# Mutating an antibody Fv against sporulation initiation phosphotransferase F

The target is sporulation initiation phosphotransferase F from Myxococcales, possibly one domain of it: MKVLIADDEPRIAKSLARIIESYGYEPTLARDGLEAWELFAEDPQIWGLVITDIRMPKLDGVALVKRIRACGSDIRVVFISGHGEVPDVEGVAPAMFLAKPFRRAQLLDALNGI

The starting Fv, with residues numbered sequentially along each chain: VH: EVQLVESGGGLVKPGGSLKLSCTASGFTFSDYNMSWVRQTPEKRLEWVAFIEYNGDYTYYPDTVKGRFTISRDNAENTLYLQMSSLKSEDTAIYYCARTKDDLFDYWGLGTTLTVSS VL: DIQMTQSPSSLSASLGGRVTITCKASQDLMNVLAWYQHKPGKGPRLLIHYAKQLQPGIPSRFSGSGSGRDYSFSISNLEPEDVATYYCLQNVKTYSFGAGTKLELK

This is the structural model for those sequences.
């Protein structure tokens, strides 16, 4: 399964990618929301999961997912939220939220579609 | 209610400089990205600057890059546009716009810049 | 560089009537398109986002449709307050507005 990971913090992005690879999936990293959108829009059907930080440069994670929903995709989404972030979640469902710091097991539950 | 009030417009000669201000109220200013958008005399709308909620990222079209600087003071709920090397093509009504989900969801009434020799 | 071609540039219609304005993009927008109303002496007002979704508080007589490169905006049951200029906006990559459509009453 191909997994799109959008996070502007290189250490977090690399850690997420290692967990995804260890589960037998194929991570693709994007440095910001606009790069993530461009990767998704190139071939929307190839993706099985989107993992996105909420705060990112150029296009934030909520705006990214709203675009994905506007083109008719119901792909599973996991938001990674930082301290004190309260996202406007209207129009992003179905989505899961993981607050930083999160445990490996919480991310693996998202990968299993729970 | 959301209010955005622009000020600082006027008449400037080509090559001159001017700083616009926008005072925000009715929402938590520091939670929102902000933009400047202008309307030309031909009634076209053109985006001219973007700034993130915390000021960490700014973005401009090529037409104004290097001449315009967007900034914000979150303690004073104020957005700024510093313009320099002004050209006649910069003549427009300048709007302050709140940016949510990469869209301009609330706009001010505008302030007019005229660049004329 | 995404070009937006909006048409018509102006139109006149009767009270209670229906009008349709179109925007064609130079590339697929994936429904990432908005519609604005602009009245003299006021700031533009966001009506529709993501091609079809009404902003809160916007009357249902405003509607959006289309996909890909071709998008439409309609007003039904025209009222006097609908006299304005209407703009489409793509926000897929940076921002490009259509040239605008001036609506007048007959």
């Amino acid at each position: 399964m191909k997994v799109l990971i959008a996070d502007d913090e290189p250490r977090i992005a690399k850690s997420l990618a290692r967990i995804i690879e260890s589960y037998g999936y194929e991570p693709t990293l994007a440095r910001d929301g606009l790069e993530a959108w461009e990767l998704f829009a190139e071939d929307p059907q190839i993706w099985g999961l989107v993992i996105t930080d909420i705060r990112m440069p150029k296009l934030d994670g909520v705006a990214l997912v709203k675009r994905i929903r506007a083109c008719g995709s119901d792909i599973r989404v996991v938001f990674i939220s930082g301290h004190g972030e309260v996202p406007d979640v209207e129009g992003v469902a179905p989505a899961m939220f993981l607050a930083k710091p999160f445990r490996r097991a919480q991310l693996l539950d998202a990968l299993n579609g729970i | 209610e959301v209010q955005l009030v622009e000020s600082g417009g006027g008449l400037v000669k080509p090559g001159g400089s001017l700083k616009l201000s926008c005072t925000a109220s009715g929402f938590t200013f520091s939670d929102y990205n902000m933009s400047w958008v202008r309307q030309t005399p031909e009634k076209r709308l053109e985006w001219v600057a973007f700034i993130e909620y915390n000021g960490d990222y700014t973005y401009y079209p090529d037409t104004v890059k290097g001449r315009f600087t967007i900034s914000r003071d979150n303690a004073e709920n104020t957005l700024y546009l510093q313009m320099s090397s002004l050209k006649s093509e910069d003549t427009a009504i300048y709007y302050c716009a709140r940016t949510k989900d990469d869209l301009f969801d609330y706009w001010g009434l505008g302030t007019t810049l005229t660049v004329s020799s | 560089d995404i070009q937006m071609t909006q048409s018509p540039s102006s139109l006149s219609a009767s009270l209670g009537g229906r009008v349709t304005i179109t925007c064609k993009a130079s590339q697929d927008l994936m429904n990432v398109l908005a519609w604005y109303q602009h009245k003299p002496g006021k700031g533009p007002r966001l009506l529709i986002h993501y091609a079809k979704q009404l902003q809160p508080g916007i009357p249902s007589r405003f509607s959006g449709s289309g996909s890909g490169r071709d998008y439409s905006f309609s007003i039904s049951n025209l009222e006097p307050e609908d006299v304005a200029t209407y703009y489409c906006l793509q926000n897929v990559k940076t921002y490009s507005f259509g040239a605008g459509t001036k609506l007048e009453l007959k």

Every structure and outcome here reflects how a prediction model sees the interface, and none comes from an experiment.

1. What happens with phenylalanine in place of VL Tyr50? The mutant is strongly disfavored by the calculation. In the starting design, this CDR-L2 tyrosine rests against Lys66, Arg67 and Ala70 on a target helix, while the mutant cannot be placed with confidence. Only a hydroxyl has been removed, and the tyrosine's contacts do not explain so large an effect. The starting design remains the current lead.

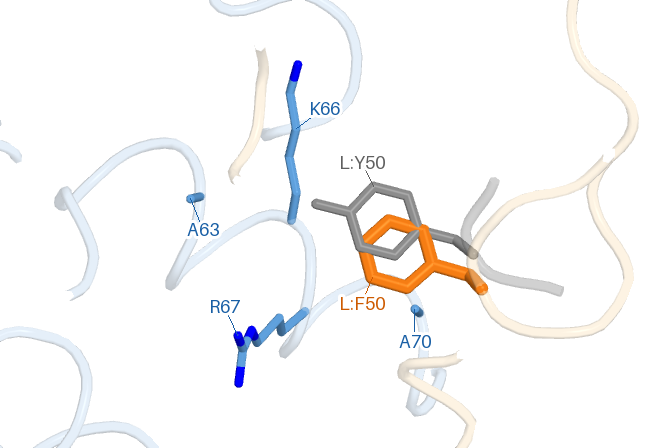
Phenylalanine in place of VL Tyr50, with the old side chain in gray, the new one in orange and target Ala63, Lys66, Arg67 and Ala70 in blue. The close-ups each come from a single predicted structure, whose polar contacts are dashed; the text counts only contacts that most of the models share.

2. How does tryptophan fare in place of VL Val92? This mutant is expected to be a much weaker binder, and the valine stays. The backbone of Val92, in CDR-L3, hydrogen bonds to target Arg67. With tryptophan, no reliable pose emerges. Any residue can offer a backbone, but a large double ring may prevent the loop from sitting where that bond can form.

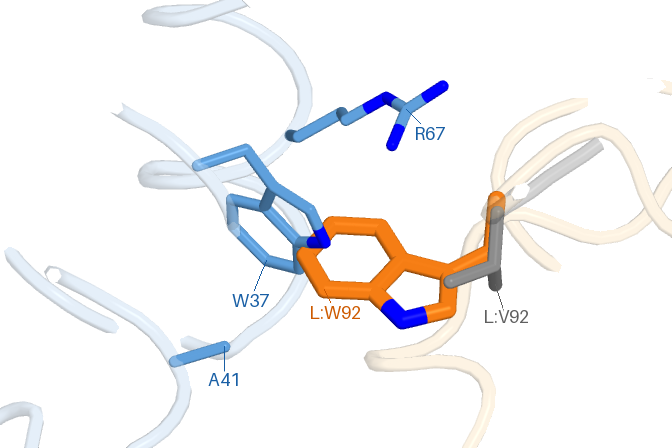
Tryptophan in place of VL Val92, overlaid on the earlier pose with target Trp37, Ala41 and Arg67.

3. What about aspartate in place of VH Glu52? The calculation strongly favors it, and this mutant becomes the current lead. The CDR-H2 glutamate only grazes target Met56, Pro57 and Lys58, and the aspartate has no consistent contact at all. Its neighbors gain instead: VH Tyr57 now lies against target Pro57, and VH Tyr59 against target Lys58. Shortening the side chain by one carbon may let these rings settle onto the target loop.

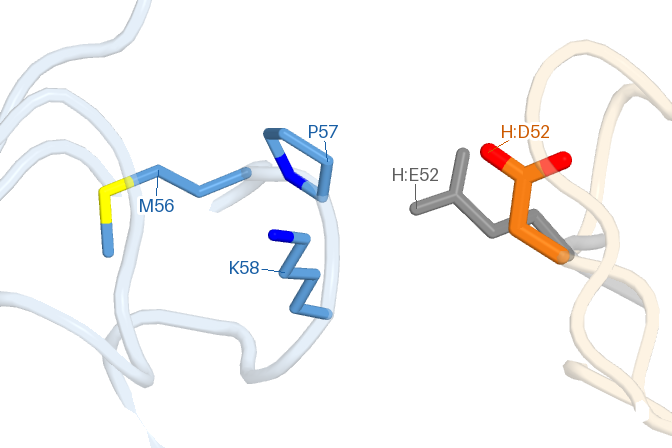
Aspartate in place of VH Glu52, shown with target Met56, Pro57 and Lys58.

4. What does glutamine do in place of VL Tyr50? It is predicted to impair binding severely, so the current lead is unchanged. Where tyrosine covers target Lys66, Arg67 and Ala70, the glutamine mutant has no dependable pose. A flexible amide is probably a poor substitute for a flat ring, which can lie along the hydrocarbon portions of lysine and arginine.

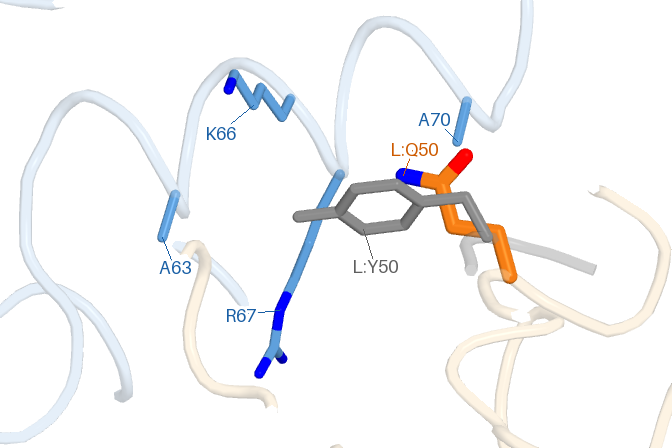
Glutamine in place of VL Tyr50, shown with target Ala63, Lys66, Arg67 and Ala70.

5. And arginine in place of VL Tyr50? The calculation strongly disfavors this mutant, and it is set aside. The tyrosine's fit against the target helix gives way to an uncertain placement. Besides removing the ring, the mutation brings a positive charge toward target Lys66 and Arg67, so repulsion may add to the cost.

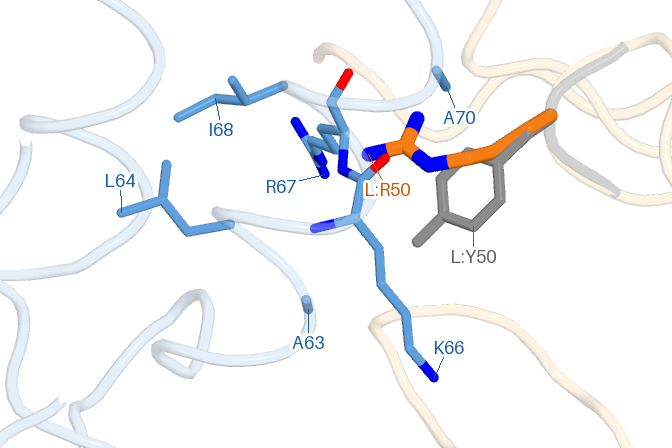
Arginine in place of VL Tyr50, overlaid on the earlier pose with target Ala63, Leu64, Lys66, Arg67, Ile68 and Ala70.

6. What comes of tyrosine in place of VL Asn91? A stronger binder is expected, and the mutation is carried forward. Both residues hydrogen bond to target Arg67 through their backbone in CDR-L3. The one new contact is on the other chain, a salt bridge from VH Asp31 to target Arg55. The larger, less polar side chain may help support the loop, though the contacts offer no direct explanation.

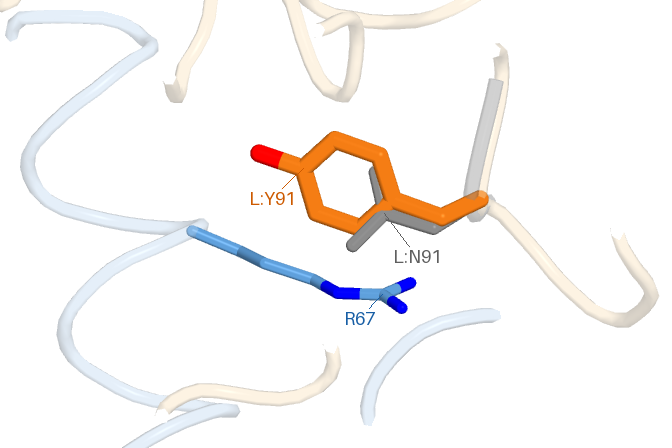
Tyrosine in place of VL Asn91, shown with target Arg67.

7. How does arginine do in place of VL Tyr91? It is predicted to impair binding, and the current lead keeps its tyrosine. The backbone bond to target Arg67 survives, the arginine adds a hydrogen bond to the backbone of target Lys58, and VL Asn31 nestles against target Ala70. However, the new positive charge sits close to target Arg67, and that repulsion plausibly outweighs the added contacts.

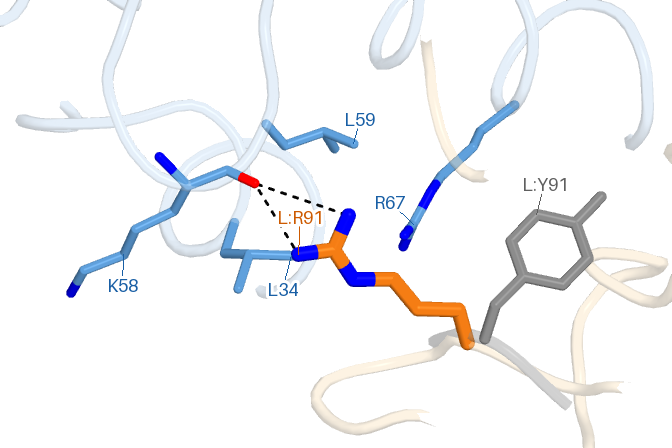
Arginine in place of VL Tyr91, shown with target Leu34, Lys58, Leu59 and Arg67.

8. What is the effect of glutamate in place of VH Asp102? This mutant is favored by the calculation and takes over as the current lead. The CDR-H3 aspartate touches target Leu59 and forms a salt bridge with target Arg67. Glutamate does both and also reaches target Ala63, so its extra carbon seems to improve the fit. The gain comes despite two lost salt bridges, from VH Asp31 to target Arg55 and from VH Lys100 to target Asp88.

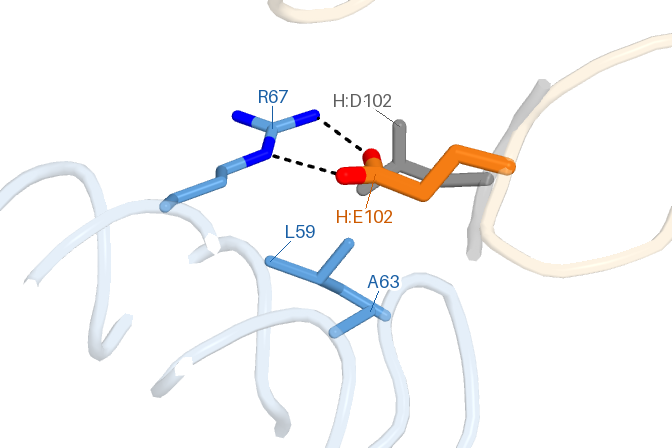
Glutamate in place of VH Asp102, shown with target Leu59, Ala63 and Arg67.

9. What happens with tyrosine in place of VL Val32? The mutant is expected to be a far weaker binder and is dropped. Both side chains meet target Arg67 from CDR-L1, but with tyrosine the pose shifts. VH Asp56 gains a salt bridge to target Arg55, and VH Tyr57 trades target Lys58 for contact and a hydrogen bond with target Asp8. Meanwhile, VL Met30 leaves target Cys71, and VL Asn31 loses its bond to the backbone of target Ala70. The ring is probably too large for the valine's space.

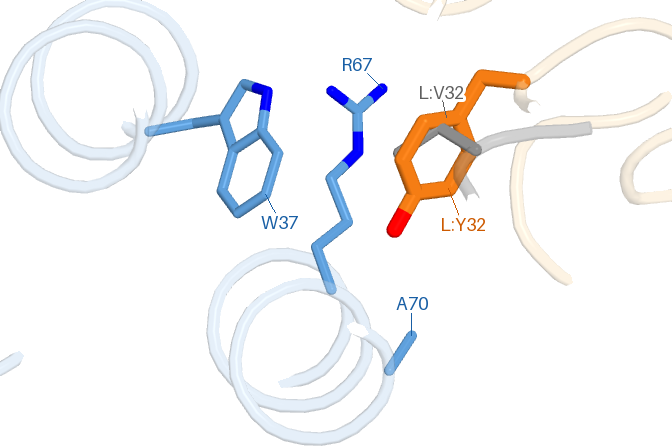
Tyrosine in place of VL Val32, shown with target Trp37, Arg67 and Ala70.

10. How does glutamate fare in place of VL Tyr50? Binding is predicted to be badly impaired, and the tyrosine is retained. An acid might seem a natural partner for target Lys66 and Arg67, yet the mutant finds no convincing pose. Opposite charge apparently cannot replace the surface that a ring lays across those residues and target Ala70.

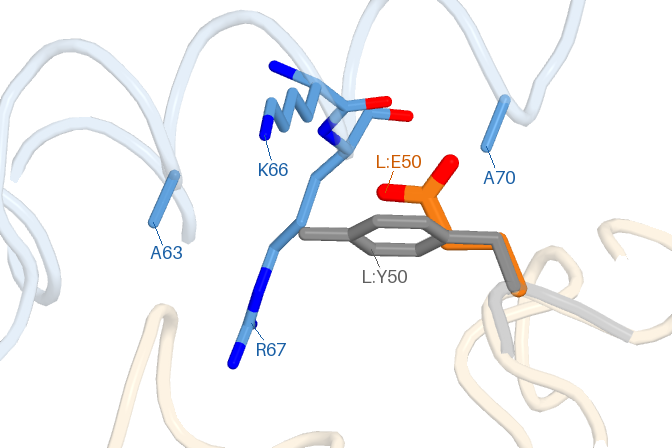
Glutamate in place of VL Tyr50, overlaid on the earlier pose with target Ala63, Lys66, Arg67 and Ala70.

11. What about lysine in place of VL Val32? The calculation strongly disfavors it, leaving the current lead as it is. Valine sits against target Arg67, whereas the lysine mutant's position on the target is unresolved. Lysine is both longer and positively charged, and either could be a problem here. Together with the tyrosine mutant, this suggests a spot suited to a compact, uncharged side chain.

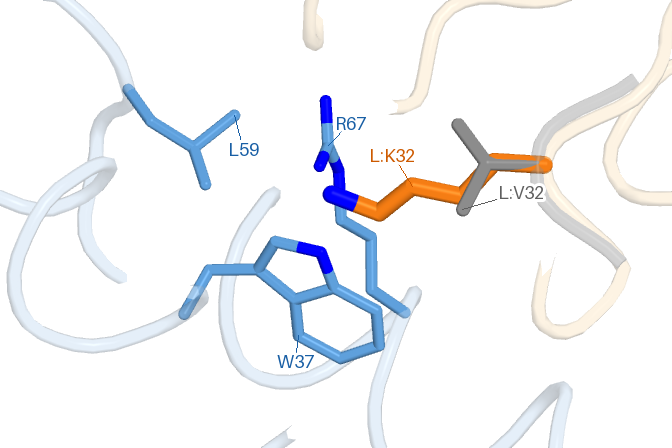
Lysine in place of VL Val32, overlaid on the earlier pose with target Trp37, Leu59 and Arg67.

12. What does asparagine do in place of VL Tyr50? A much weaker binder is expected, so the mutation is not kept. Of the tyrosine's three target partners, asparagine still touches Ala70 but loses Lys66 and Arg67. The small polar side chain appears unable to span this face of the helix.

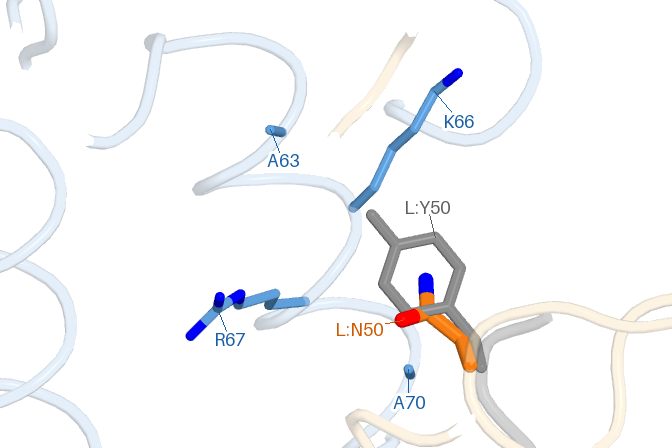
Asparagine in place of VL Tyr50, shown with target Ala63, Lys66, Arg67 and Ala70.

13. How does phenylalanine do in place of VL Tyr91? Predicted binding is essentially unchanged, and the current lead stands. The backbone hydrogen bond to target Arg67 is present with either ring. The hydroxyl therefore seems to contribute little, as one might expect of a residue that engages the target through its main chain.

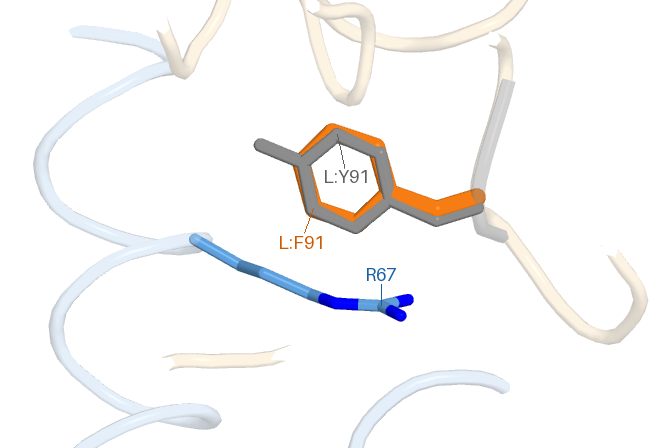
Phenylalanine in place of VL Tyr91, shown with target Arg67.

14. And methionine in place of VL Tyr91? The calculation neither favors nor disfavors it, so tyrosine stays. The backbone bond to target Arg67 persists. In CDR-H2, VH Tyr57 moves from target Lys58 to target Pro57, while VH Tyr59 leans on target Lys58 and hydrogen bonds to its backbone. VL position 91 apparently needs no ring, since three sizable, uncharged side chains perform alike.

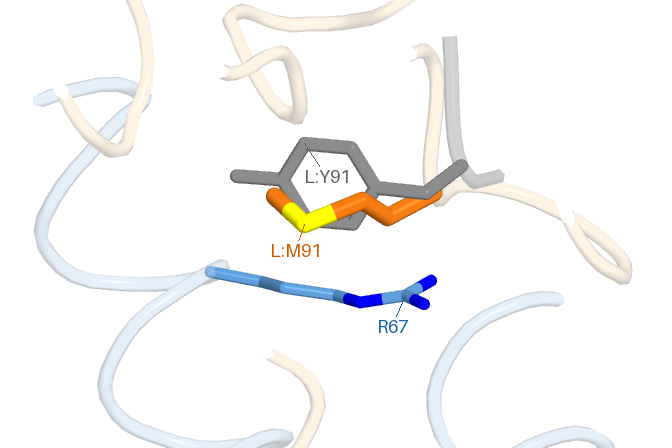
Methionine in place of VL Tyr91, shown with target Arg67.

15. What comes of tyrosine in place of VL Asn31? The mutant is expected to bind about as well as the current lead and is not adopted. The CDR-L1 asparagine hydrogen bonds to the backbone of target Ala70, while tyrosine instead lies against target Ala70 and Cys71. Exchanging a polar bond for broader surface contact looks like an even trade.

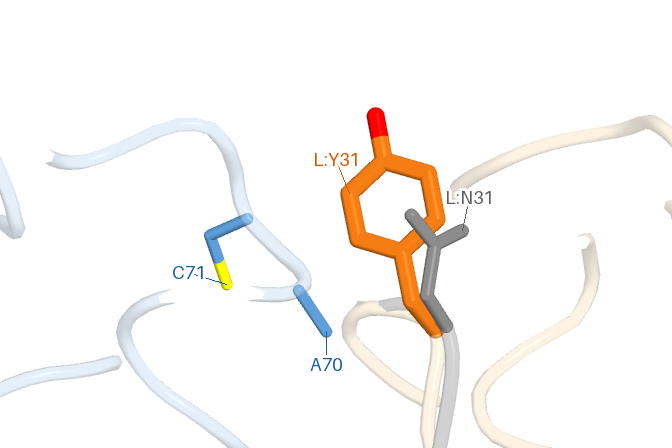
Tyrosine in place of VL Asn31, shown with target Ala70 and Cys71.

16. What does phenylalanine in place of VL Tyr50 do in the current lead? This time it is predicted to leave binding about the same, and tyrosine is kept. The ring holds on to target Lys66, Arg67 and Ala70. Target Arg55 gains a salt bridge from VH Asp52 and hydrogen bonds from VH Tyr53 and VH Asn54. In exchange, VH Tyr57 loses target Lys58, VL Met30 loses target Cys71, and VL Asn31 loses its bond to target Ala70. The same mutation was very costly in the starting design, so the three adopted mutations may together make the interface more forgiving.

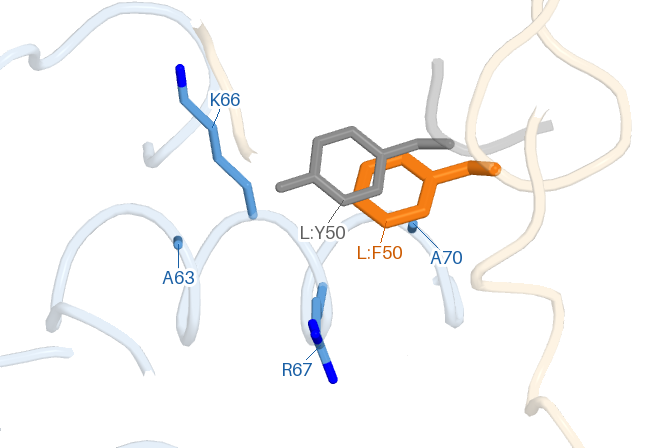
Phenylalanine in place of VL Tyr50, shown with target Ala63, Lys66, Arg67 and Ala70.

17. What is the effect of phenylalanine in place of VH Tyr53? The calculation shows no real preference, and the current lead is retained. This CDR-H2 tyrosine only brushes target Arg55, and phenylalanine makes no lasting target contact. There seems to be little here to lose.

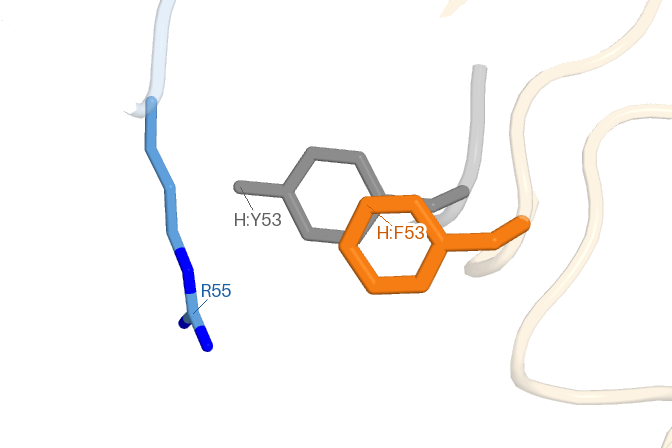
Phenylalanine in place of VH Tyr53, shown with target Arg55.

The best design overall is mutant 8, with aspartate in place of VH Glu52, tyrosine in place of VL Asn91 and glutamate in place of VH Asp102. Its interface is modelled with confidence, and it is expected to be a much stronger binder than the starting Fv.

Its sequence is: VH: EVQLVESGGGLVKPGGSLKLSCTASGFTFSDYNMSWVRQTPEKRLEWVAFIDYNGDYTYYPDTVKGRFTISRDNAENTLYLQMSSLKSEDTAIYYCARTKDELFDYWGLGTTLTVSS VL: DIQMTQSPSSLSASLGGRVTITCKASQDLMNVLAWYQHKPGKGPRLLIHYAKQLQPGIPSRFSGSGSGRDYSFSISNLEPEDVATYYCLQYVKTYSFGAGTKLELK

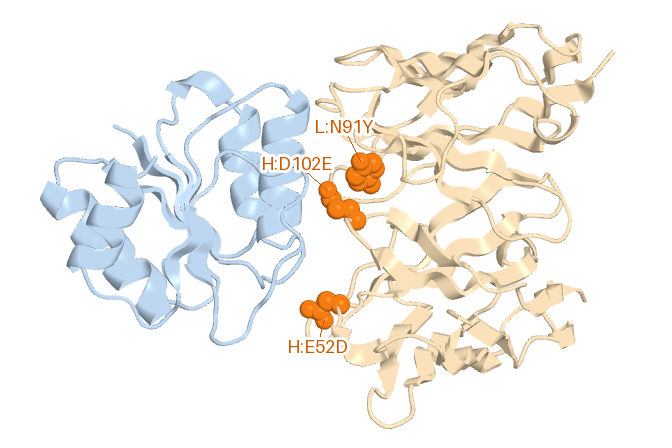
The whole final complex, with the target in pale blue, the binder in pale orange and the side chains that differ from the start as orange spheres.

What does this target want from a binder? The predictions favor an interface built around the helix bearing target Lys66, Arg67 and Ala70. Arg67 is the hub, receiving a salt bridge from VH Glu102, backbone hydrogen bonds from VL Tyr91 and VL Val92, and close contact from VL Val32 and VL Tyr50. The calculations prefer glutamate to aspartate at VH 102, compact valines at VL 32 and 92, and a sizable uncharged residue at VL 91. VL 50 calls for an aromatic ring, with tyrosine the safer choice across backgrounds.

Around this center, VH Asp101 pairs with target Lys66, VL Lys93 pairs with target Glu38, and VL Met30 covers target Trp37, Ala41 and Cys71. These positions were not varied, so their preferences remain open. VL 31 accepts asparagine or tyrosine beside target Ala70. At VH 52 the shorter acid is strongly favored, perhaps because it makes room for neighbors such as VH Tyr57, which rests on target Lys58.

The predictions argue against positive charge near target Arg67, bulky rings at VL 32 or 92, and polar or charged replacements for the ring at VL 50, even when the charge looks complementary.